The target was DNA protection during starvation protein: MKVQIGVSAEHTKQIALELNKVLADELLVYAKTRNSHWNIEGDNFMEMHKFFEEQYEELEEYGDEVAEYIRKLGHYAEGRYADVLKLTNLVESEYSNDQKKQLKELLDDHETIIRNLRRLIDEFDEKYKDKAASDFVTGLLQNHLKLAWMIRSYLK

The starting design was a 70-residue minibinder: SRESLRREIAILEAQLAIKRPLLADAEQVKATGKGTGLEKLFTPNAVEDKRANIGRIEAKLREATEELNQ

This is the structural model for those sequences.
């Protein structure tokens, strides 16, 4: 069924394409954060164990929100792991029990997502004429700025 | 450890094996205007985005390789 929501089908297709890349990054940073939760070691184990849990719980919600927004535009969300690996701009690394290495890698992931979201804010508003989609990614940006700030605070 | 570094290199190489064909396809589409099945990957910035992603992977690969050879 064709979606008629005041944005052209060509523009909703381009927006959905970009959001599926965002979704791939959300799903992967969720998995990487959860992996840190499982595998963290060290003197402050309990604190970091809970910190990573709080982070991935928010990331799980972000992934759901992005996928559902793609559906609202009339397009399918790309949730298969093979598609995530092709679409993501994030990088997976070998396991490490070094807390600072884990935090630095996750910070890099969040900053990669943040830079992409900043580009999408302007692109969705100006190029695709969809202020609602631009507002949506602005909210995601603010959320990731908070998560990145919290991670950066442990790195000093 | 040397084993951990070898696993890191393997993981990074597996990611490059996924990404390099995607970049080549994106470059071909940009140069010729003809699609190769990139509909869900095609954005105006696909070439630049994939180059940056591959560049990050390659930098990590070089760092791991140099460390392994020490």
């Amino acid at each position: 069924m064709k979606v008629q929501i005041g944005v052209s089908a060509e523009h909703t297709k381009q927006i959905a394409l970009e959001l599926n890349k965002v979704l791939a990054d959300e799903l992967l940073v969720y998995a990487k954060t959860r992996n840190s939760h499982w595998n963290i070691e060290g003197d402050n184990f309990m604190e970091m164990h809970k910190f990573f849990e709080e982070q991935y719980e928010e990331l799980e919600e972000y992934g759901d929100e992005v996928a559902e927004y793609i559906r609202k535009l009339g397009h399918y969300a790309e949730g298969r792991y093979a598609d995530v690996l092709k679409l993501t701009n994030l990088v997976e690394s070998e396991y490490s029990n070094d807390q600072k290495k884990q935090l630095k890698e996750l910070l890099d992931d969040h900053e990669t997502i943040i830079r992409n979201l900043r580009r999408l804010i302007d692109e969705f508003d100006e190029k695709y004429k969809d202020k609602a989609a631009s507002d949506f990614v602005t909210g995601l940006l603010q959320n990731h700025l908070k998560l990145a700030w919290m991670i950066r605070s442990y790195l000093k | 450890s040397r084993e951990s570094l070898r696993r890191e290199i393997a993981i990074l190489e597996a990611q490059l094996a996924i990404k390099r064909p995607l970049l080549a396809d994106a470059e071909q589409v940009k140069a010729t205007g003809k699609g190769t099945g990139l509909e869900k990957l095609f954005t105006p910035n696909a070439v630049e985005d994939k180059r940056a992603n591959i560049g990050r992977i390659e930098a990590k690969l070089r760092e791991a390789t140099e460390e392994l050879n020490q």

The site had two parts. One ran from target L85 to E94, where a helix gave way to a loop with backbone groups available for hydrogen bonding. The other was a charged helical surface including target E18, K21, R119 and E123. The binder met them with two helices and the loop between. All structures and outcomes here are a model's predictions, presumably reasonable but never measured.

## Round 1

R7Y/K19L underperformed the starting design in silico by a wide margin. In the binder's first helix, R7 had formed a salt bridge with target E94, and K19 had hydrogen-bonded to the target backbone at L85, K86 and T88. Leucine's side chain cannot donate such bonds, a plausible cost, but the variant could not be placed reliably.

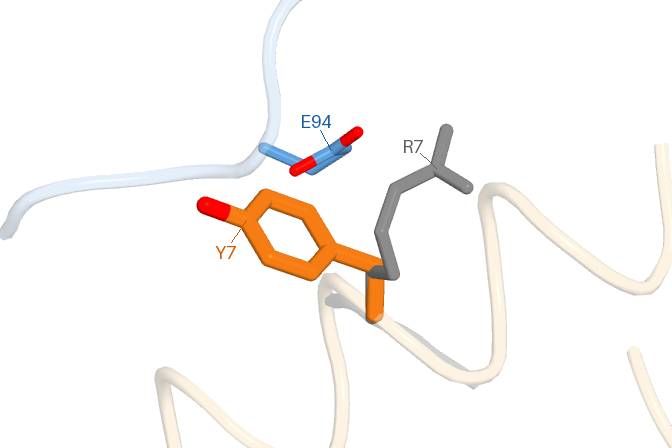
R7Y, laid onto the earlier design's pose near target E94, with the old side chain gray, the new one orange and the target blue. Dashes in these pictures mark polar contacts in a single prediction; the text counts only contacts that most of the models share.

## Round 2

The next pair, S4E/T43I, underperformed in silico. Binder position 4 only grazed the target either way. T43, in the binder's loop, had rested against target L17, E18 and K21, whereas isoleucine merely brushed Q14 and L17. This largely charged patch may prefer threonine's small, polar side chain.

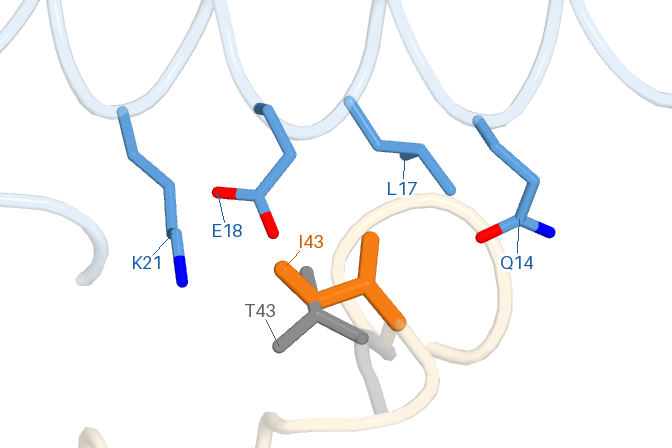
T43I beside target Q14, L17, E18 and K21.

## Round 3

With I11D/I18S, the design underperformed badly in silico. Binder I11 had leaned on target E94, and binder I18 on target K86. No dependable pose emerged, but both edits removed nonpolar surface, and the aspartate may have been repelled by target E94.

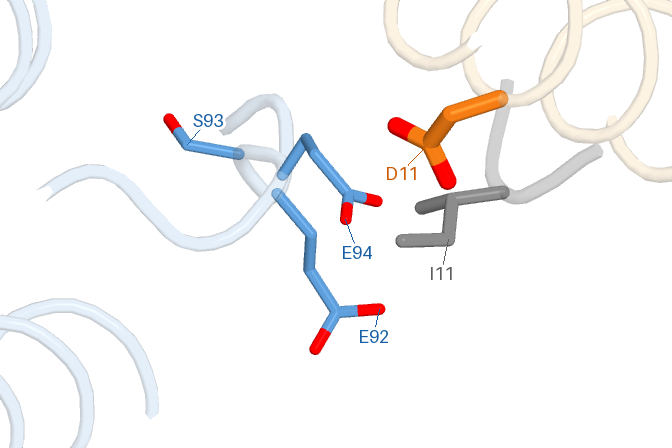
I11D near target E92, S93 and E94.

## Round 4

E39M/P44Y ran level with the incumbent, still the starting design, and was not kept. Methionine lost the glancing contact of binder E39 with target L17. Where proline had hardly reached the target, tyrosine lay against its Q14 and Y128 and made a backbone hydrogen bond to Q14. The added contacts brought the pair no net predicted gain.

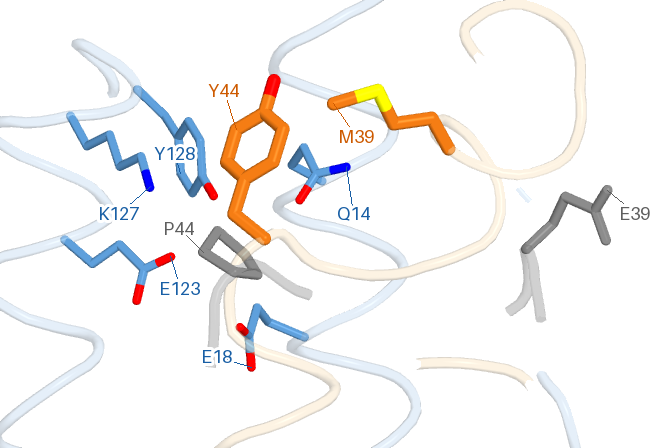
P44Y and E39M, with target Q14, K127 and Y128 among the residues drawn.

## Round 5

In silico, Q15M/P44S underperformed severely. Binder Q15 had hydrogen-bonded to the backbone of target E92, while P44 sat at the interface's edge. Losing the amide or loosening the binder's loop could have been responsible, but the pose was too uncertain to tell.

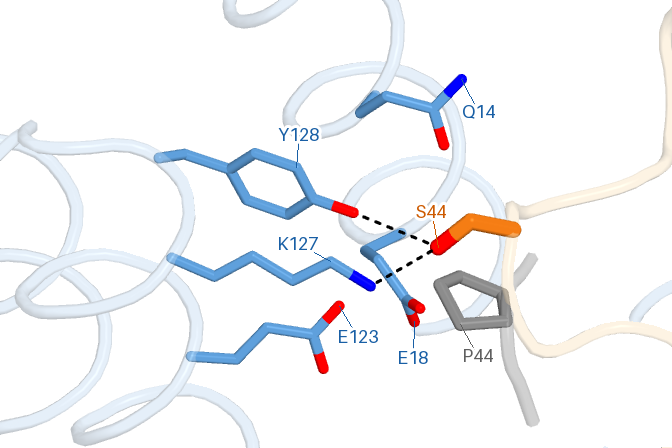
P44S near target Q14, K127 and Y128.

## Round 6

T36S/A46D far outperformed the starting design in silico and became the incumbent. Binder position 36 had no stable target contact before or after. In the second helix, A46 had none either, but aspartate formed a salt bridge with target K21. Neighboring binder N45 gained a hydrogen bond to target E18 and contact with R119, while binder L41 and K50 each lost a contact. The new charge pair seems the likelier cause, though neither edit was tested alone.

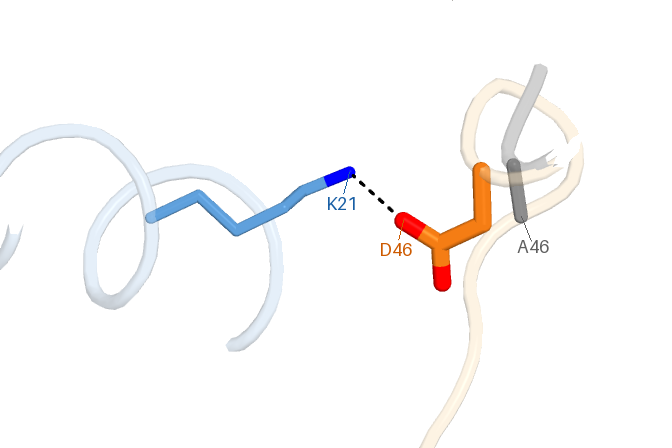
A46D beside target K21.

## Round 7

N45S/N53H greatly underperformed the new incumbent in silico. Binder N45 had hydrogen-bonded to target E18 and E123 and rested on R119, whereas the shorter serine scarcely reached that surface. Histidine kept binder N53's backbone bond to target N89 and added others to T88 and L90, apparently without compensating.

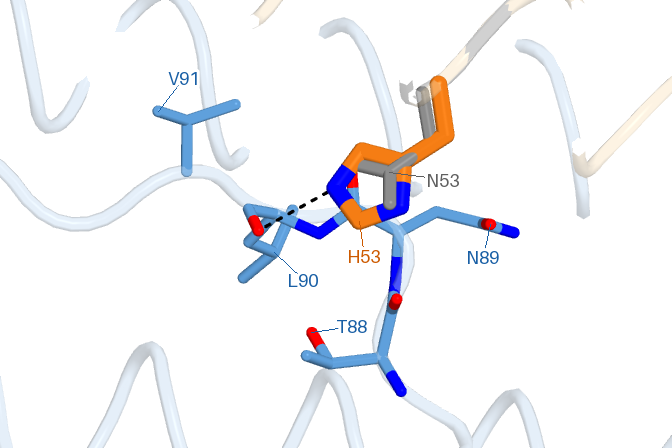
N53H along target T88, N89, L90 and V91.

## Round 8

L38A/N53H underperformed in silico. Binder position 38 went from no stable contact to grazing target K86. Histidine bonded to the target backbone at T88 and L90 instead of N89. With binder N45 intact, the setback was smaller than in round 7, hinting that N45S had been costly there.

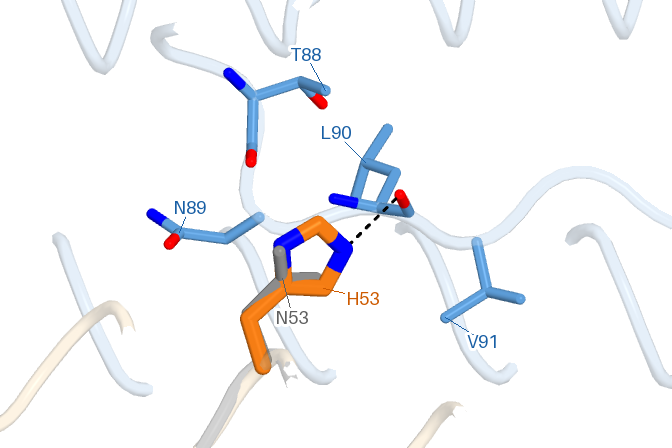
N53H with target residues T88 through V91.

## Round 9

R7N/E8Y outperformed the incumbent in silico and was carried forward. Asparagine gave up binder R7's salt bridge with target E94. Binder E8 had touched target S93 and E94, bonding to the latter's backbone; tyrosine covered E92 through E94 and bonded to the backbone of E92. A neutral ring plausibly suits this acidic stretch better than another carboxylate.

Elsewhere, binder E48 and K60 gained salt bridges with target R119 and E105, respectively, while binder I11 and Q15 lost their contacts with the target loop.

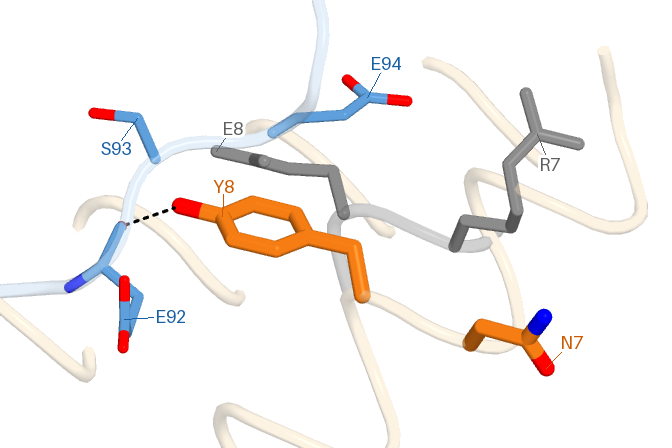
E8Y and R7N beside target E92, S93 and E94.

## Round 10

Y8R/K60R underperformed heavily in silico. It replaced the ring lying on target E92 through E94 and the lysine paired with target E105. Arginine might seem suited to both acidic sites, yet no reliable pose emerged, so contacts could not explain the result.

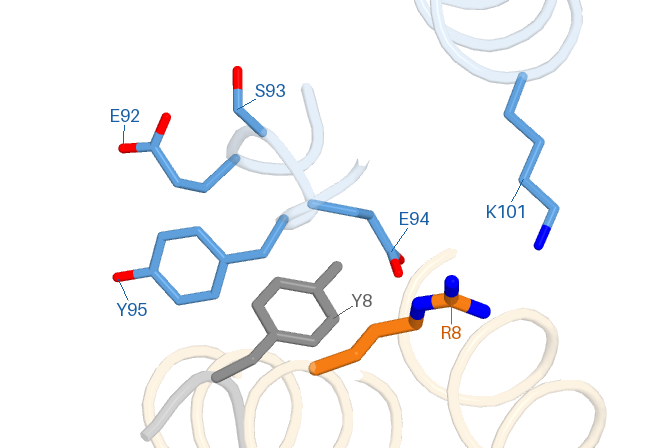
Y8R near target E92 through Y95 and K101.

## Round 11

The aromatic pair E48W/K60Y underperformed sharply in silico. Tryptophan lay against target R119, and tyrosine touched target V91 and E105 while hydrogen-bonding to D108. The salt bridges to R119 and E105 were both gone, suggesting that added bulk was a poor substitute for complementary charge.

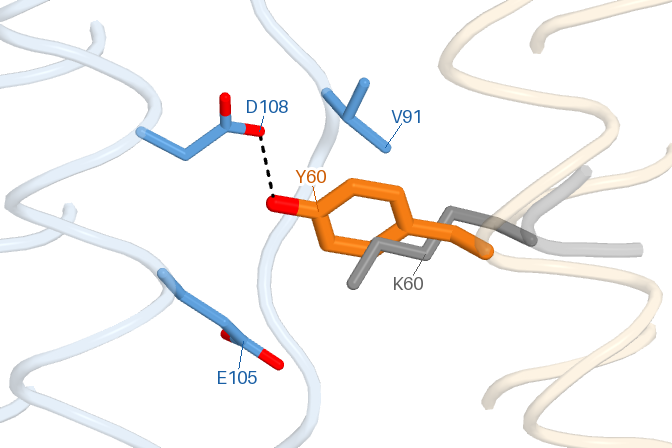
K60Y with target V91, E105 and D108.

## Round 12

L5F/D46F underperformed by a large margin in silico. Binder F5 made fuller contact with target E94 than leucine had. F46 still touched target K21 but could not pair with its charge, and binder N45 and E48 lost their bonds to target E18 and R119. This fitted the idea that D46 helps seat its neighbors.

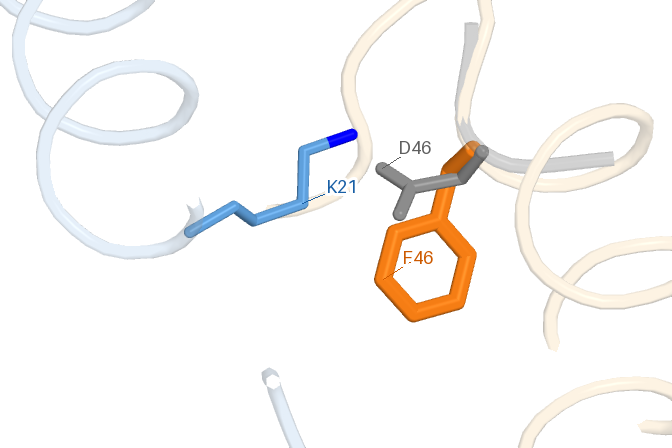
D46F next to target K21.

## Round 13

In silico, Y8E/N45S greatly underperformed the incumbent. Glutamate returned to target S93 and E94, giving up tyrosine's hold on E92. Serine kept a hydrogen bond to target E18 but lost E123 and R119. The salt bridges of binder E48 and K60 also disappeared.

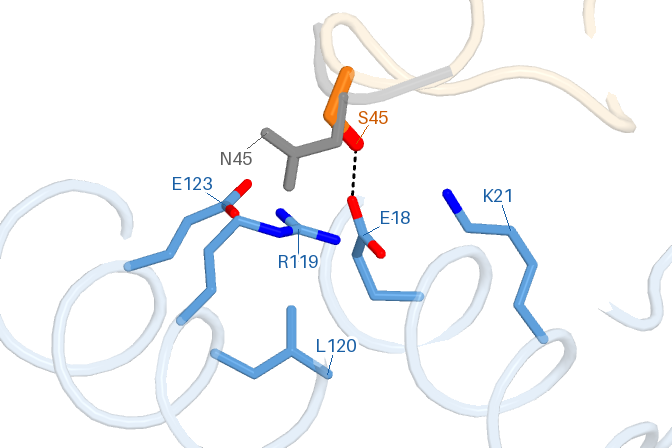
N45S among target E18, K21, R119, L120 and E123.

## Round 14

Y8E/V47T underperformed in silico. Binder position 47 had no stable target contact in either form, while glutamate again lost target E92, and the same two distant salt bridges vanished. This suggests that binder Y8 influenced how the whole binder sat, and that N45S deepened the previous round's loss.

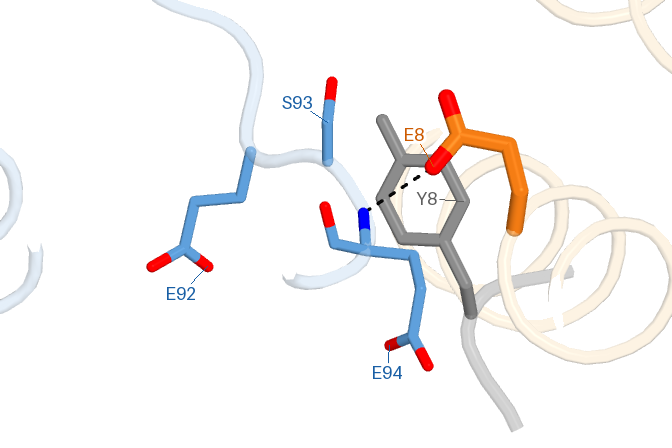
Y8E against target E92, S93 and E94.

## Round 15

E48D/E67H roughly matched the incumbent in silico and was not adopted. The shorter aspartate lost the salt bridge to target R119, while histidine removed a negative charge near target E94. The effects may have cancelled, or both may have been small.

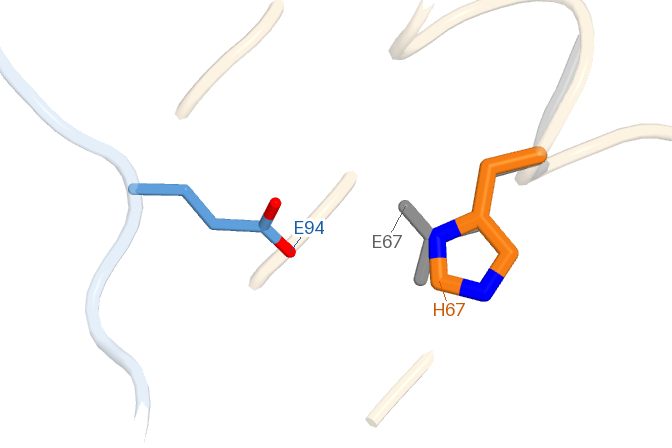
E67H near target E94.

## Round 16

With L22Q/I57V, the design underperformed steeply in silico. Glutamine traded leucine's packing against target K86 for a backbone hydrogen bond, and valine still touched target V91. Farther away, binder T43 lost target L17 and binder N45 lost target E18, so modest local changes may have shifted the binder.

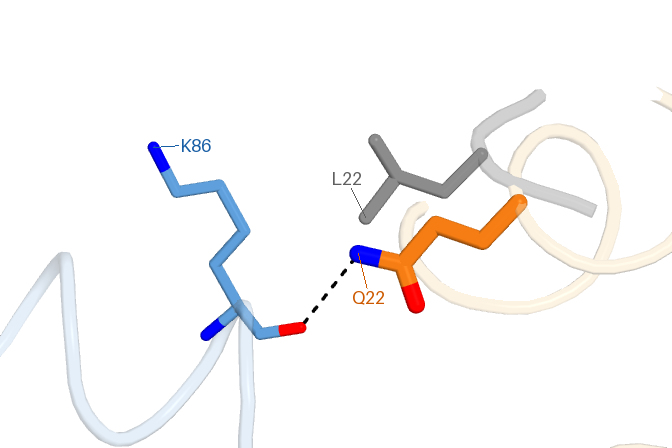
L22Q beside target K86.

## Round 17

T43R/N45E underperformed drastically in silico. Both original residues had hydrogen-bonded to target E18. Arginine formed salt bridges with target E18 and E123 but approached R119 and K127; glutamate paired with target K127 but approached E123. Binder E48 and D49 each lost a salt bridge. Where opposite charges are so closely interspersed, a new charge probably meets repulsion along with attraction.

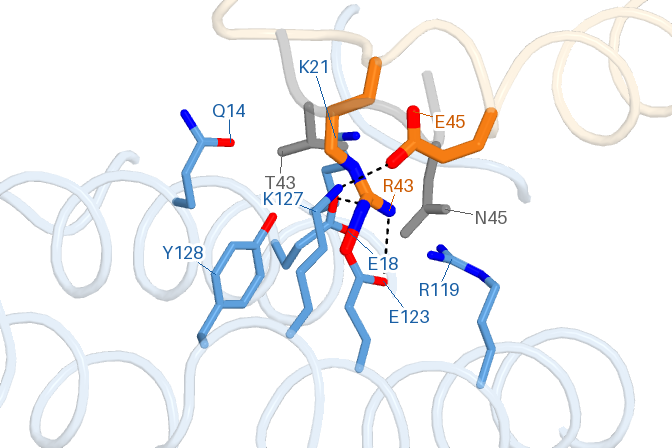
T43R and N45E amid target E18, R119, E123 and K127.

## Round 18

L41S/N53Y underperformed the incumbent in silico. Binder position 41 only brushed target L17 before and after. Tyrosine spread over target N89, L90 and V91 but gave up asparagine's backbone hydrogen bonds to N89 and L90, which a compact amide may be better shaped to make.

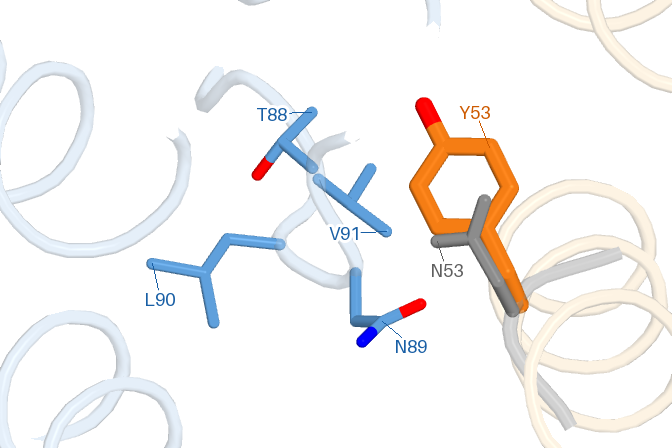
N53Y along target T88, N89, L90 and V91.

## Round 19

N45K/I57M underperformed markedly in silico, ending far behind the incumbent. Methionine preserved the contact with target V91. Lysine lost binder N45's hydrogen bonds to target E18 and E123 and put a positive charge beside R119, while binder T43 lost its hold on target L17 and E18. The lysine seems the likelier culprit.

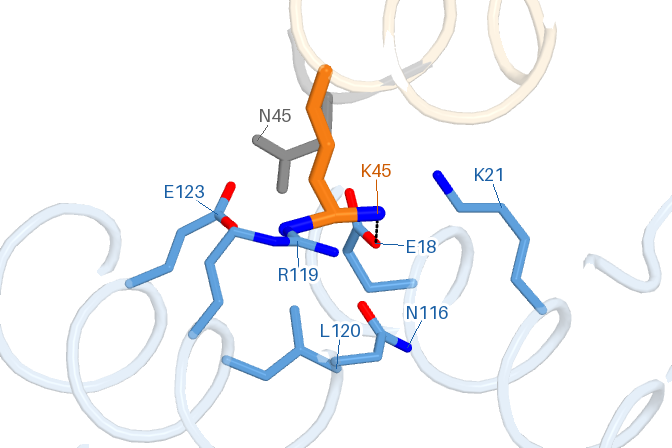
N45K with target E18, R119 and E123 among the residues drawn.

## What the predictions favored

The best design came from round 9, carried R7N/E8Y/T36S/A46D, and far outperformed the start in silico, with a confidently predicted interface.

Its sequence was: SRESLRNYIAILEAQLAIKRPLLADAEQVKATGKGSGLEKLFTPNDVEDKRANIGRIEAKLREATEELNQ

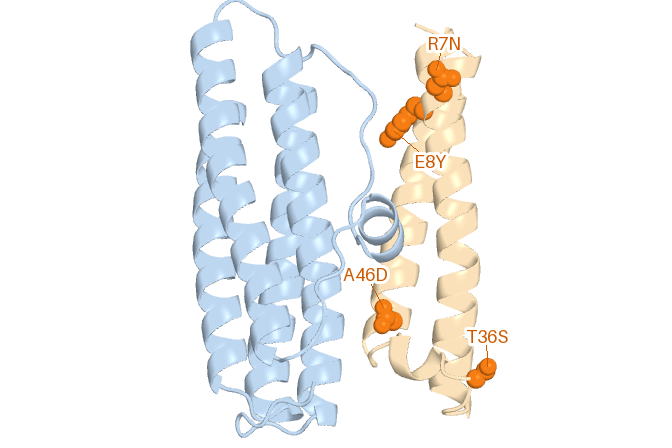
The final complex, with the target pale blue, the binder pale orange and side chains that differ from the start as orange spheres.

Because edits came in pairs, preferences at single positions remain inferences. Along target L85 to E94, the predictions favored side chains that hydrogen-bond to backbone: tyrosine at binder position 8, lysine at 19 and asparagine at 53, joined by the untested R56. Nonpolar binder L22 and I57 supplied packing against target K86 and V91.

On the charged helical surface, they favored neutral, polar T43 and N45 in the binder, where target charges of both signs crowd together. Around these, they favored matched charges: binder D46 with target K21, binder D49 with target K21 and R119, and binder K60 with target E105. Binder E48 also paired with target R119, though that bridge may be dispensable.

The predictions argued against charging binder positions 43 and 45, shortening N45, enlarging N53, returning an acid to position 8, or trading salt bridges for aromatic bulk. Extra local contacts often came with losses elsewhere, and the favored design engaged both parts of the site at once.